The starting design is a 69-residue minibinder of three helices, modelled against a Fis family transcriptional regulator from Caballeronia humi. Its second and third helices make most of the interface, laying nonpolar side chains against the target's helices with salt bridges alongside, while its first helix touches more lightly.

Starting binder: MTLLERFKIGFANALEENSDELLEDFQRQFVEEMKEAIREFAEEVEKAGGPDFFEIVLDVSDDLALGRR

Target, possibly one domain of the full protein: MEELTQTAPYARAMTLPVAPAIATELALVYHVILEAMRGGYGNEAHLGSMLQLTIRTLLIGEKGRVRLKQHVFREAQNGIVRCRLAGMRTGSWTPDPATYETLCEVLATFDRQLAVTPFYEFMLVNEEVNASIARRKAKAAKKDAKSG

The two are predicted to dock like this:
């Protein structure tokens, strides 16, 4: 009894998702970004945030909670590249309709993941994303140093 | 110290005290740091000079698409 009581917060942290109100706060950041882009108020940073979300959603799905379909990931990736090329050429960062629909699906998948993914698994994925970016950033910095 | 390392320390304390309040506080702190990280990410995308940060993140996404970790 005493041992079970003392482990209850640990078990909750290991098995329970982020509280719904807190999950809503996080998801809203991405929803606002996507709608700003659709409305013509987007920029390169907004698009980068959608790419980050896409990566995050893929990795969370690989932990076994609400999988992001591989073709949706590839379509989002390709649509983001098209959107970036258009934005750099024209100054307009509005996604084409196919890209918008695909990013809506990524975000809807992320919303479902927040509802069911244990908090600690969500934290581990966040560290994995940061580490992957850091590793690539360090590789790029080494290339610059050698070329210089 | 990483957020995960801080969480582990705080969770060990919460386990001793059996406190749901401490768990919810750590969830909130984590999400607030994630929201801040999203803002910092955006700043990094727009930074001039050095390697293009957007391209670095694209490279990560390509690695994941190809099964590279």

All structures and outcomes here reflect a computed view of the interface rather than a laboratory measurement. Each trial alters the best design so far, called the template, and every swap names a binder residue.

## Trial 1: Position 64

Binder Leu64, in helix 3, nestles against target Ile55, Leu58 and Leu59. What does p.Leu64Arg do to the predicted strength of the complex?

It weakens it greatly, and the template stays. The binder can no longer be placed reliably, so there are no new contacts to read. The likely cause is a charge forced into a nonpolar patch.

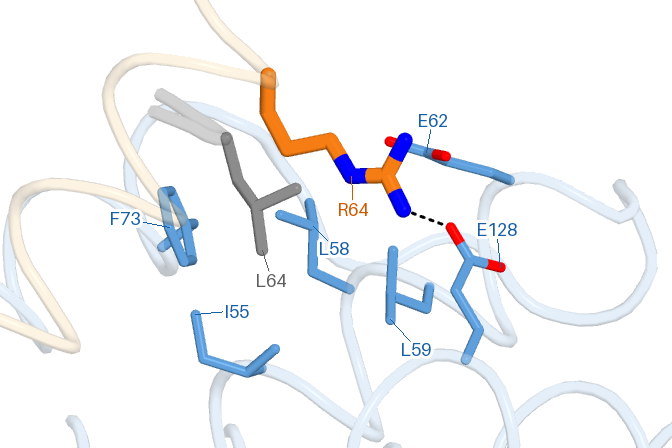
The p.Leu64Arg site, with the old side chain in gray, the new one in orange, and target residues including Ile55, Leu58 and Leu59 in blue. In every panel, a dashed line is a polar contact in that particular model; the text counts only contacts that most of the models share.

## Trial 2: Position 19

Binder Ser19, in helix 2, has no consistent partner on the target. After p.Ser19Leu, does predicted binding go down?

No, it stays level, and the swap is not kept. Leucine reaches target Pro9 and contacts appear elsewhere, but binder Leu4 and Leu15 lose theirs. The gains and losses may cancel.

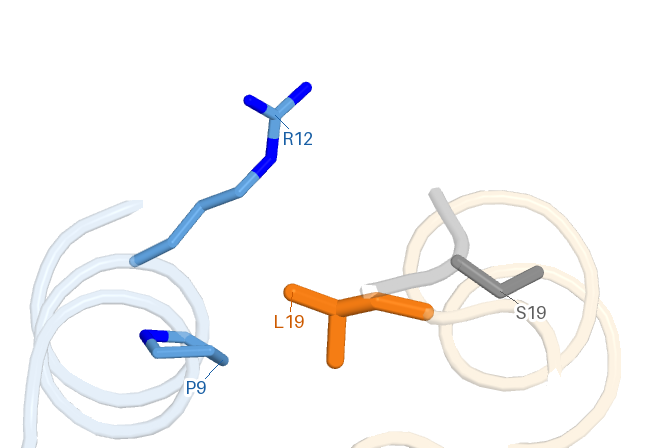
The p.Ser19Leu swap beside target Pro9 and Arg12.

## Trial 3: Position 27

Binder Gln27, in helix 2, hydrogen-bonds to the backbone of target Pro17 and Ala19 and touches Val18 and Phe119. How does p.Gln27Arg compare with the template in predicted affinity?

It falls short and is dropped. Arginine still touches target Phe119 but bonds to the backbone of Ala13 instead. It is probably too long to fit the target loop as glutamine does.

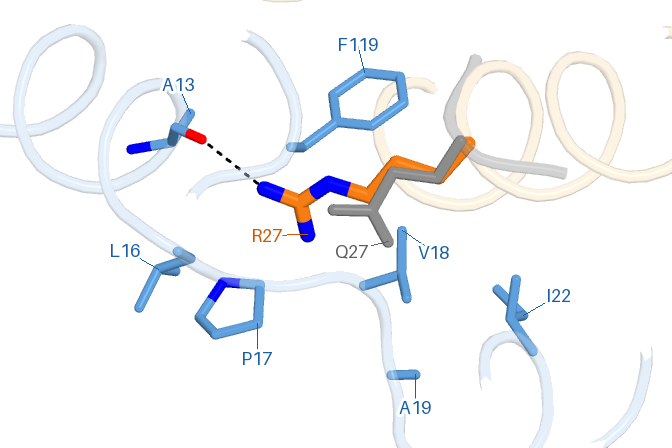
The p.Gln27Arg swap with target Ala13, Pro17, Val18, Ala19 and Phe119.

## Trial 4: Positions 23, 27, 55 and 59

In helix 2, binder Leu23 touches target Ala13 and binder Gln27 holds the target loop. In helix 3, binder Glu55 pairs with target Arg84 and binder Asp59 lies against target Arg136. Together, do p.Leu23Asp, p.Gln27Asn, p.Glu55Trp and p.Asp59Tyr at least match the template's predicted binding?

No, they fall far short and are discarded. No dependable bound arrangement emerges. A charge at a nonpolar contact, a shorter reach to the loop and a lost salt bridge could all contribute, but the trial cannot separate them.

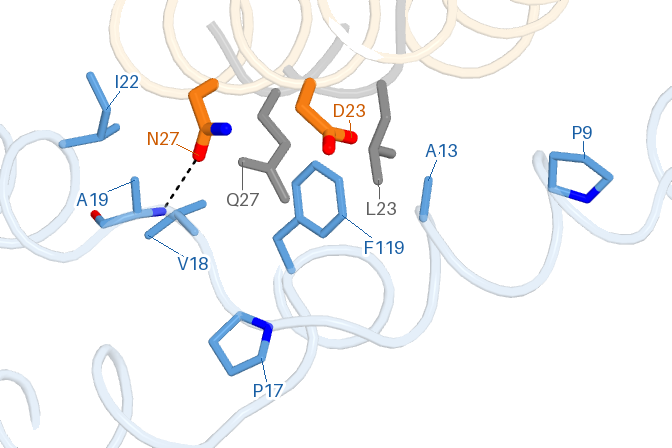
The p.Gln27Asn and p.Leu23Asp swaps near target Ala13, Pro17, Ala19 and Phe119.

## Trial 5: Position 51

Binder Pro51, in the loop before helix 3, rests on target Ala140. Is there any predicted binding penalty from p.Pro51Met?

Yes, a large one, so proline stays. Methionine only grazes target Arg84, and although some contacts form elsewhere, binder Glu46 loses target Ala45 and binder Arg69 loses its salt bridge to target Glu62. Proline's rigid ring may shape the turn that positions both helices.

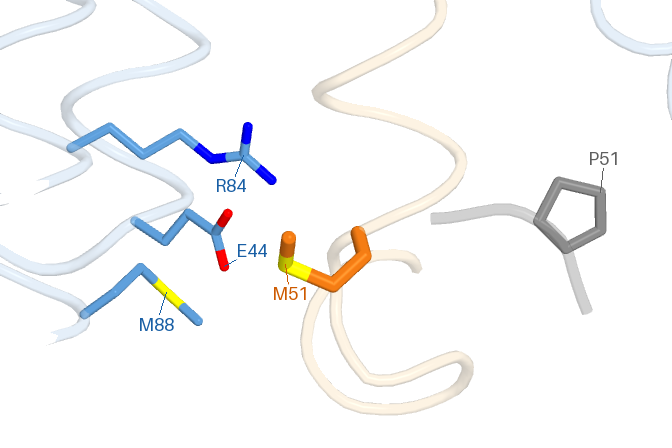
The p.Pro51Met swap, with the old binder laid onto the new pose, near target Glu44, Arg84 and Met88.

## Trial 6: Position 45

Binder Val45, late in helix 2, touches target Glu44 and Ala45. What does p.Val45Ile do to the modelled strength of the complex?

It strengthens it, and the swap enters the template. Isoleucine keeps both contacts and adds target Gly48, while binder Ser61 settles against target Gln77. The extra carbon plausibly fills space over the glycine, which has no side chain.

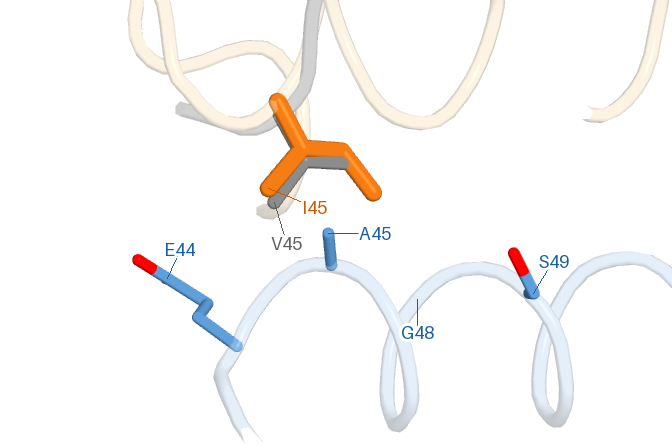
The p.Val45Ile swap with target Glu44, Ala45, Gly48 and Ser49.

## Trial 7: Position 54

Binder Phe54, in helix 3, sits among target Glu44, Leu47, Gly48, Leu51, Ile80 and Arg84. Does predicted binding drop after p.Phe54Trp?

No, it holds level, and phenylalanine stays. Tryptophan keeps the same neighbours and adds a hydrogen bond to target Glu44, with mixed changes elsewhere. The pocket seems to accept either ring, and the new bond may merely replace one to water.

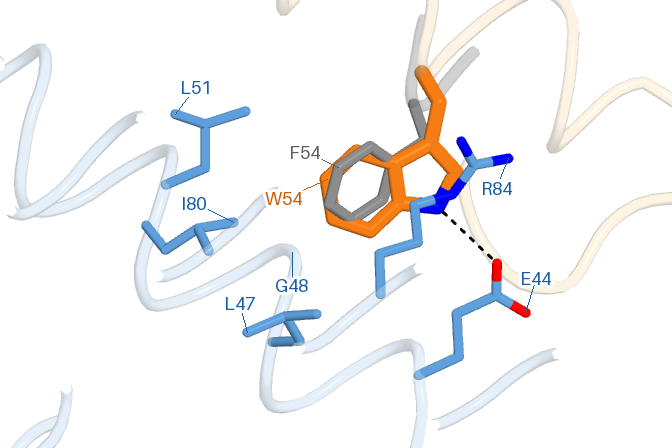
The p.Phe54Trp swap among target Glu44, Leu47, Gly48, Leu51, Ile80 and Arg84.

## Trial 8: Position 23

Binder Leu23, in helix 2, touches target Ala13. How does the predicted affinity of p.Leu23Phe compare with the template's?

It outperforms the template and replaces it. Phenylalanine keeps target Ala13 and also reaches Phe119. The larger ring probably helps by spanning nonpolar surface from two separate stretches of the target chain.

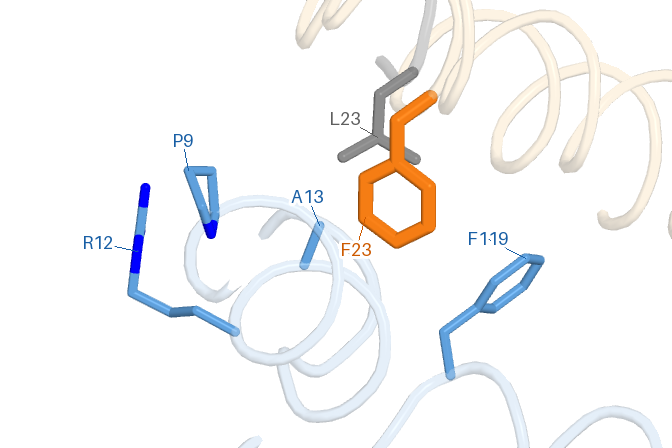
The p.Leu23Phe swap with target Pro9, Arg12, Ala13 and Phe119.

## Trial 9: Position 15

Binder Leu15, in the loop after helix 1, now touches target Gln6 and Tyr10. Does p.Leu15Pro clear the bar set by the template's predicted binding?

Yes, it surpasses it and is carried forward. Proline has no stable target contact itself, but binder Leu3, Phe7 and Ser19 gain target Met123, Tyr120 and Pro9, respectively. Binder Gln27 and Met34 give up some contacts. The benefit looks indirect, perhaps from a stiffer turn that seats helix 1 better.

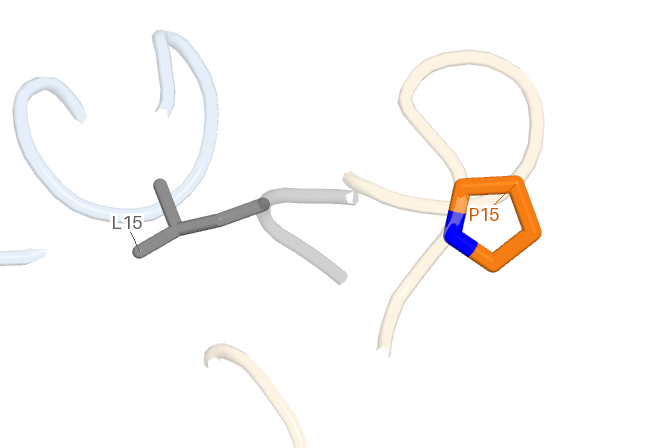
The p.Leu15Pro swap, with the old binder laid onto the new pose and no target residue close enough to draw.

## Trial 10: Position 45 again

In the present template, binder Ile45 touches target Glu44 and Ala45. Does reversing the earlier swap with p.Ile45Val carry a predicted binding penalty?

None, and no bonus either, so isoleucine remains. Valine touches the same residues. Isoleucine no longer reaches target Gly48 in this template, which may explain why its earlier advantage has faded: a swap's value can depend on the rest of the design.

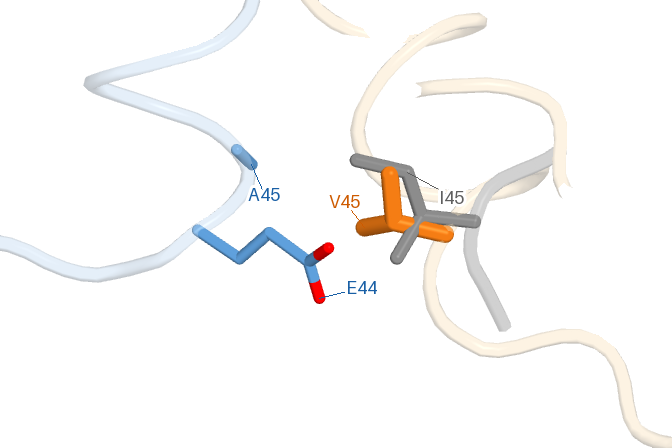
The p.Ile45Val swap beside target Glu44 and Ala45.

## Trial 11: Positions 2, 23, 27 and 62

Near the binder's N-terminus, Thr2 touches target Glu127. Binder Phe23 and Gln27 engage target Phe119 and the nearby loop, while binder Asp62 hydrogen-bonds to target Gln77. What do p.Thr2Tyr, p.Phe23Val, p.Gln27Tyr and p.Asp62Tyr together do to predicted binding?

They weaken it greatly, and none is kept. Binder Tyr2 hardly reaches target Glu127, and binder Val23 trades target Ala13, Leu16 and Phe119 for Pro9. The tyrosines at 27 and 62 keep their neighbours but lose the hydrogen bonds. Poorer packing and missing bonds probably add up, though no single swap can be blamed.

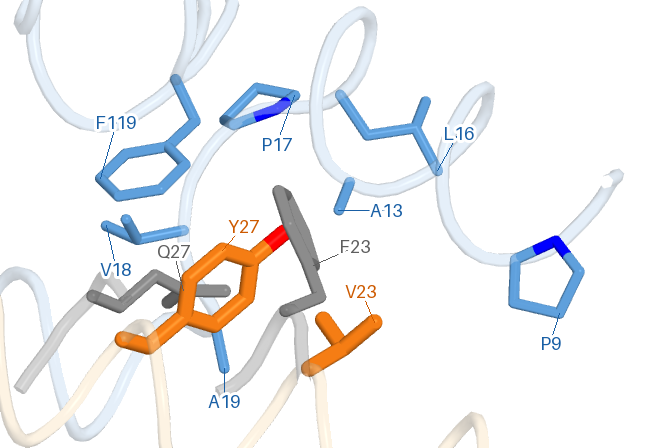
The p.Gln27Tyr and p.Phe23Val swaps with target Pro9, Ala13, Leu16, Ala19 and Phe119.

## Trial 12: Positions 44, 57, 58 and 59

Binder Glu44, in helix 2, pairs with target Lys137. In helix 3, binder Val57 touches target Leu51 and Ile133, binder Leu58 touches target Leu51 and Val81, and binder Asp59 meets target Arg136. After p.Glu44Lys, p.Val57Phe, p.Leu58Lys and p.Asp59Tyr, does predicted binding go down?

Yes, steeply, and the template is unchanged. Binder Lys44 loses the salt bridge and Lys58 loses target Leu51, while both new rings keep their predecessors' partners. The reversed charge and a lysine on nonpolar surface are plausible causes, but neither is tested alone.

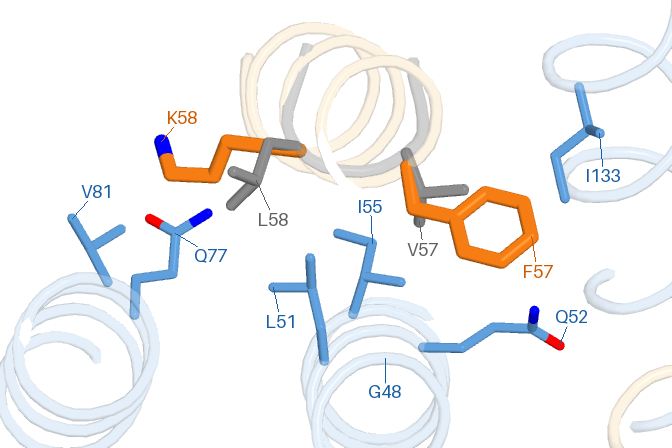
The p.Val57Phe and p.Leu58Lys swaps near target Leu51, Val81 and Ile133.

## Trial 13: Position 62

Binder Asp62, in helix 3, hydrogen-bonds to target Gln77. How does p.Asp62Arg compare with the template in computed affinity?

It matches it closely and is not adopted. Arginine only brushes target Gln77 and Val81. The lost bond appears dispensable, perhaps because water can take its place.

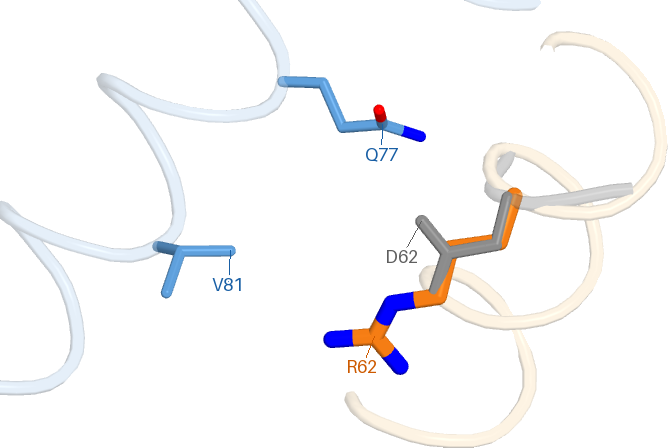
The p.Asp62Arg swap beside target Gln77 and Val81.

## Trial 14: Positions 11, 35, 53 and 58

Binder Phe11, in helix 1, covers target Pro9, Tyr10 and Ala13. Binder Lys35, in helix 2, pairs with target Glu25 and touches Val29. In helix 3, binder Phe53 meets target Ile133, and binder Leu58 meets target Leu51 and Val81. Is a design with p.Phe11Met, p.Lys35Arg, p.Phe53Tyr and p.Leu58Val expected to bind at least as well as the template?

Yes, and better, so all four swaps are kept. Binder Met11 and Tyr53 retain the old partners, Arg35 keeps the salt bridge, and Val58 holds only target Val81. Elsewhere, binder Ala12 gains target Tyr10, binder Met34 trades target Tyr30 for Asn126, and binder Glu32 no longer sits near target Glu25. Relief of that repulsion may help, but the credit belongs to the set.

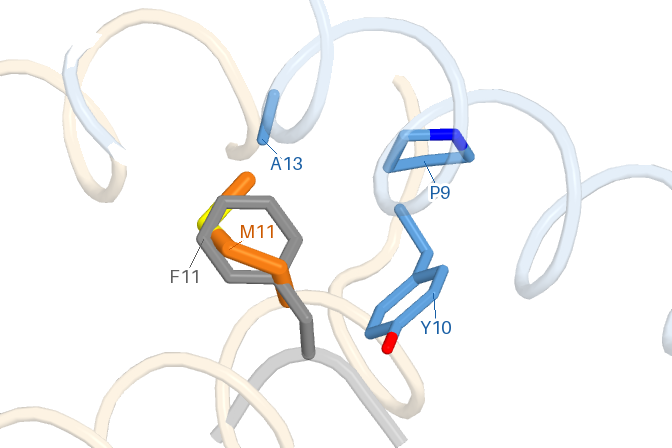
The p.Phe11Met swap with target Pro9, Tyr10 and Ala13.

## Trial 15: Position 38

Binder Ile38, in helix 2, leans on target Tyr30. Is any binding penalty predicted for p.Ile38Val?

None, nor any bonus, and isoleucine stays. Valine touches target Ile33 instead, and contacts shift around target Leu51 and Gln52. One nonpolar contact seems to stand in for another.

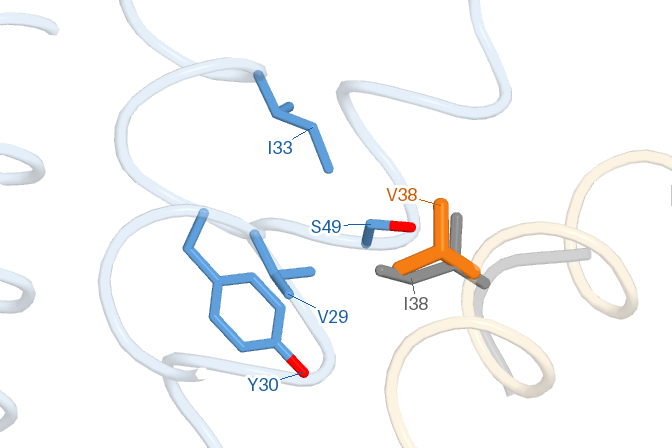
The p.Ile38Val swap near target Val29, Tyr30, Ile33 and Ser49.

## Trial 16: Position 20

Binder Asp20, early in helix 2, forms a salt bridge with target Arg12. What does p.Asp20Glu do to the predicted strength of the complex?

Nothing notable, so the template stands. Glutamate keeps the charge but makes no lasting contact. The bridge may be worth little, as is common when charges are exposed to water.

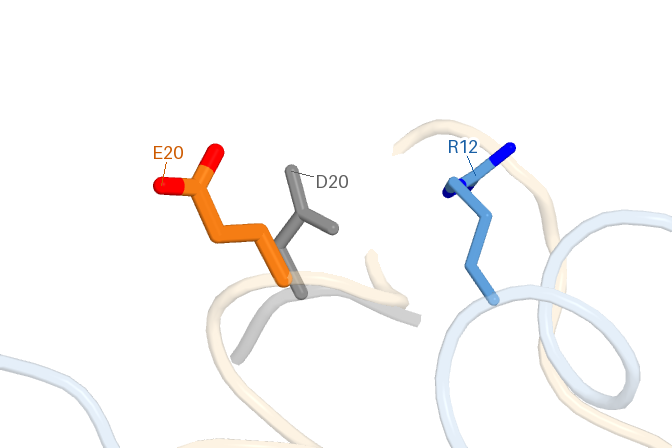
The p.Asp20Glu swap beside target Arg12.

## Trial 17: Position 55

Binder Glu55, in helix 3, forms a salt bridge with target Arg84. Does modelled binding fall after p.Glu55Thr?

No, it stays level, and glutamate is retained. Threonine hydrogen-bonds to the same arginine. A neutral polar partner may suffice because binder Asp52 also offers that arginine a negative charge.

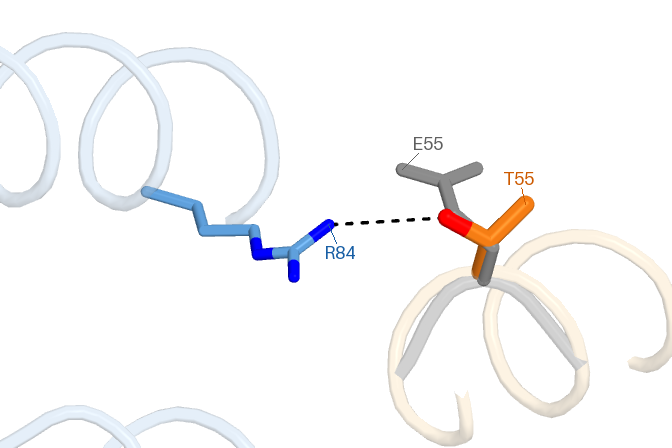
The p.Glu55Thr swap beside target Arg84.

## Trial 18: Position 58

Binder Val58, in helix 3, touches target Val81. How does p.Val58Ala measure up to the template in predicted affinity?

The two are closely matched, and valine stays. Alanine loses target Val81 and only skims Leu51. Bulk here seems to matter little in this template, although that does not show whether a charge would be tolerated.

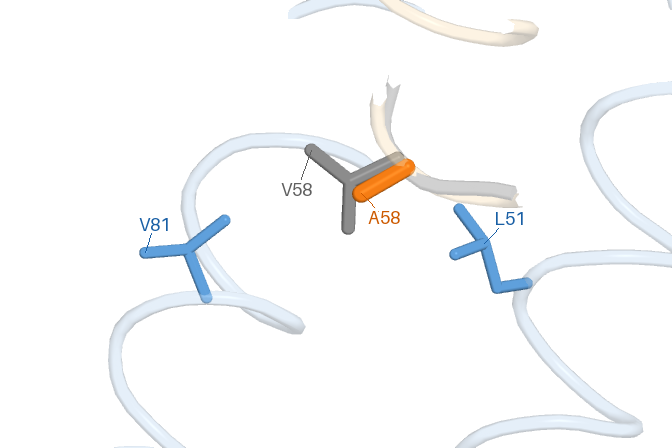
The p.Val58Ala swap with target Leu51 and Val81.

## Trial 19: Position 27 again

Binder Gln27 now touches target Val18, Ile22 and Phe119 and hydrogen-bonds to the backbone of Ala19. Does p.Gln27Glu reach the template's level of predicted binding?

Yes, it matches it, and the template is unchanged. Glutamate preserves all of those contacts. Its shape is almost that of glutamine, so alongside the arginine result it suggests that length and hydrogen-bond geometry matter more here than being uncharged.

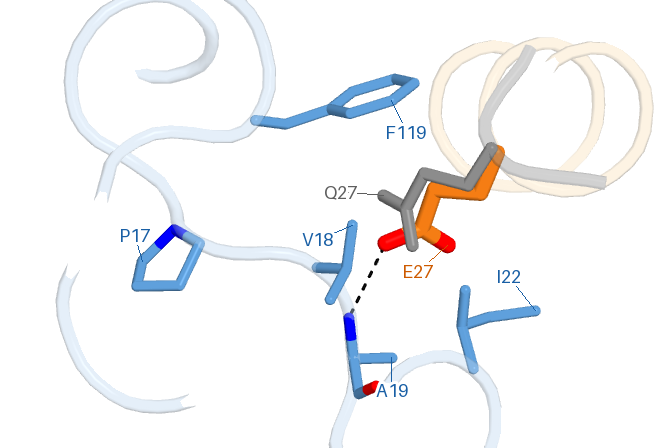
The p.Gln27Glu swap with target Pro17, Val18, Ala19, Ile22 and Phe119.

## What the predictions favor

The best design is the template from trial 14, predicted to bind far better than the start. It carries p.Phe11Met, p.Leu15Pro, p.Leu23Phe, p.Lys35Arg, p.Val45Ile, p.Phe53Tyr and p.Leu58Val.

Final binder: MTLLERFKIGMANAPEENSDELFEDFQRQFVEEMREAIREFAEEIEKAGGPDYFEIVVDVSDDLALGRR

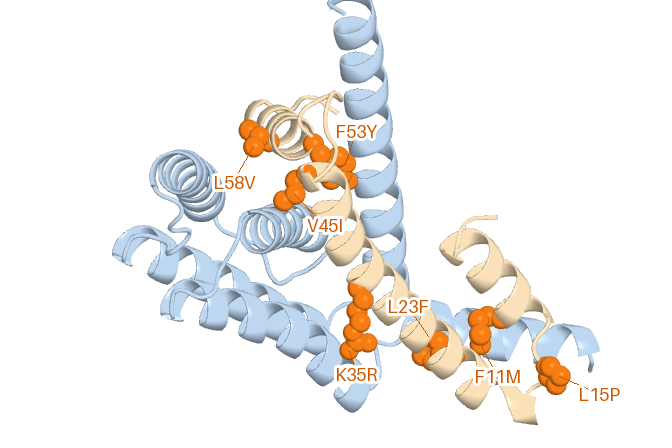
The whole final complex, with the target pale blue, the binder pale orange, and side chains that differ from the start as orange spheres.

The predictions favor a broad nonpolar face on the binder. This includes phenylalanine at 23 spanning target Ala13 and Phe119, an aromatic ring at 54 beside target Leu47, Leu51 and Ile80, and leucine at 64 against target Ile55, Leu58 and Leu59. Binder Phe7 and Phe30 also make extensive contact around target Phe119 and Met123, though neither is varied. Either valine or isoleucine serves at binder positions 38 and 45 in the later templates.

They also favor glutamine or glutamate at binder position 27, bonded to the backbone of target Ala19, and prolines in the binder's loops at 15 and 51. Acidic side chains complement target Arg12, Arg84, Arg136 and Lys137, although the single swaps at binder positions 20 and 55 change little, as do those at 58 and 62.

The changes to avoid on the binder are arginine at 64 or 27 and methionine in place of Pro51. The predictions likewise disfavor combinations that put charges on nonpolar contacts, or that give up packing and hydrogen bonds together at positions 23 and 27.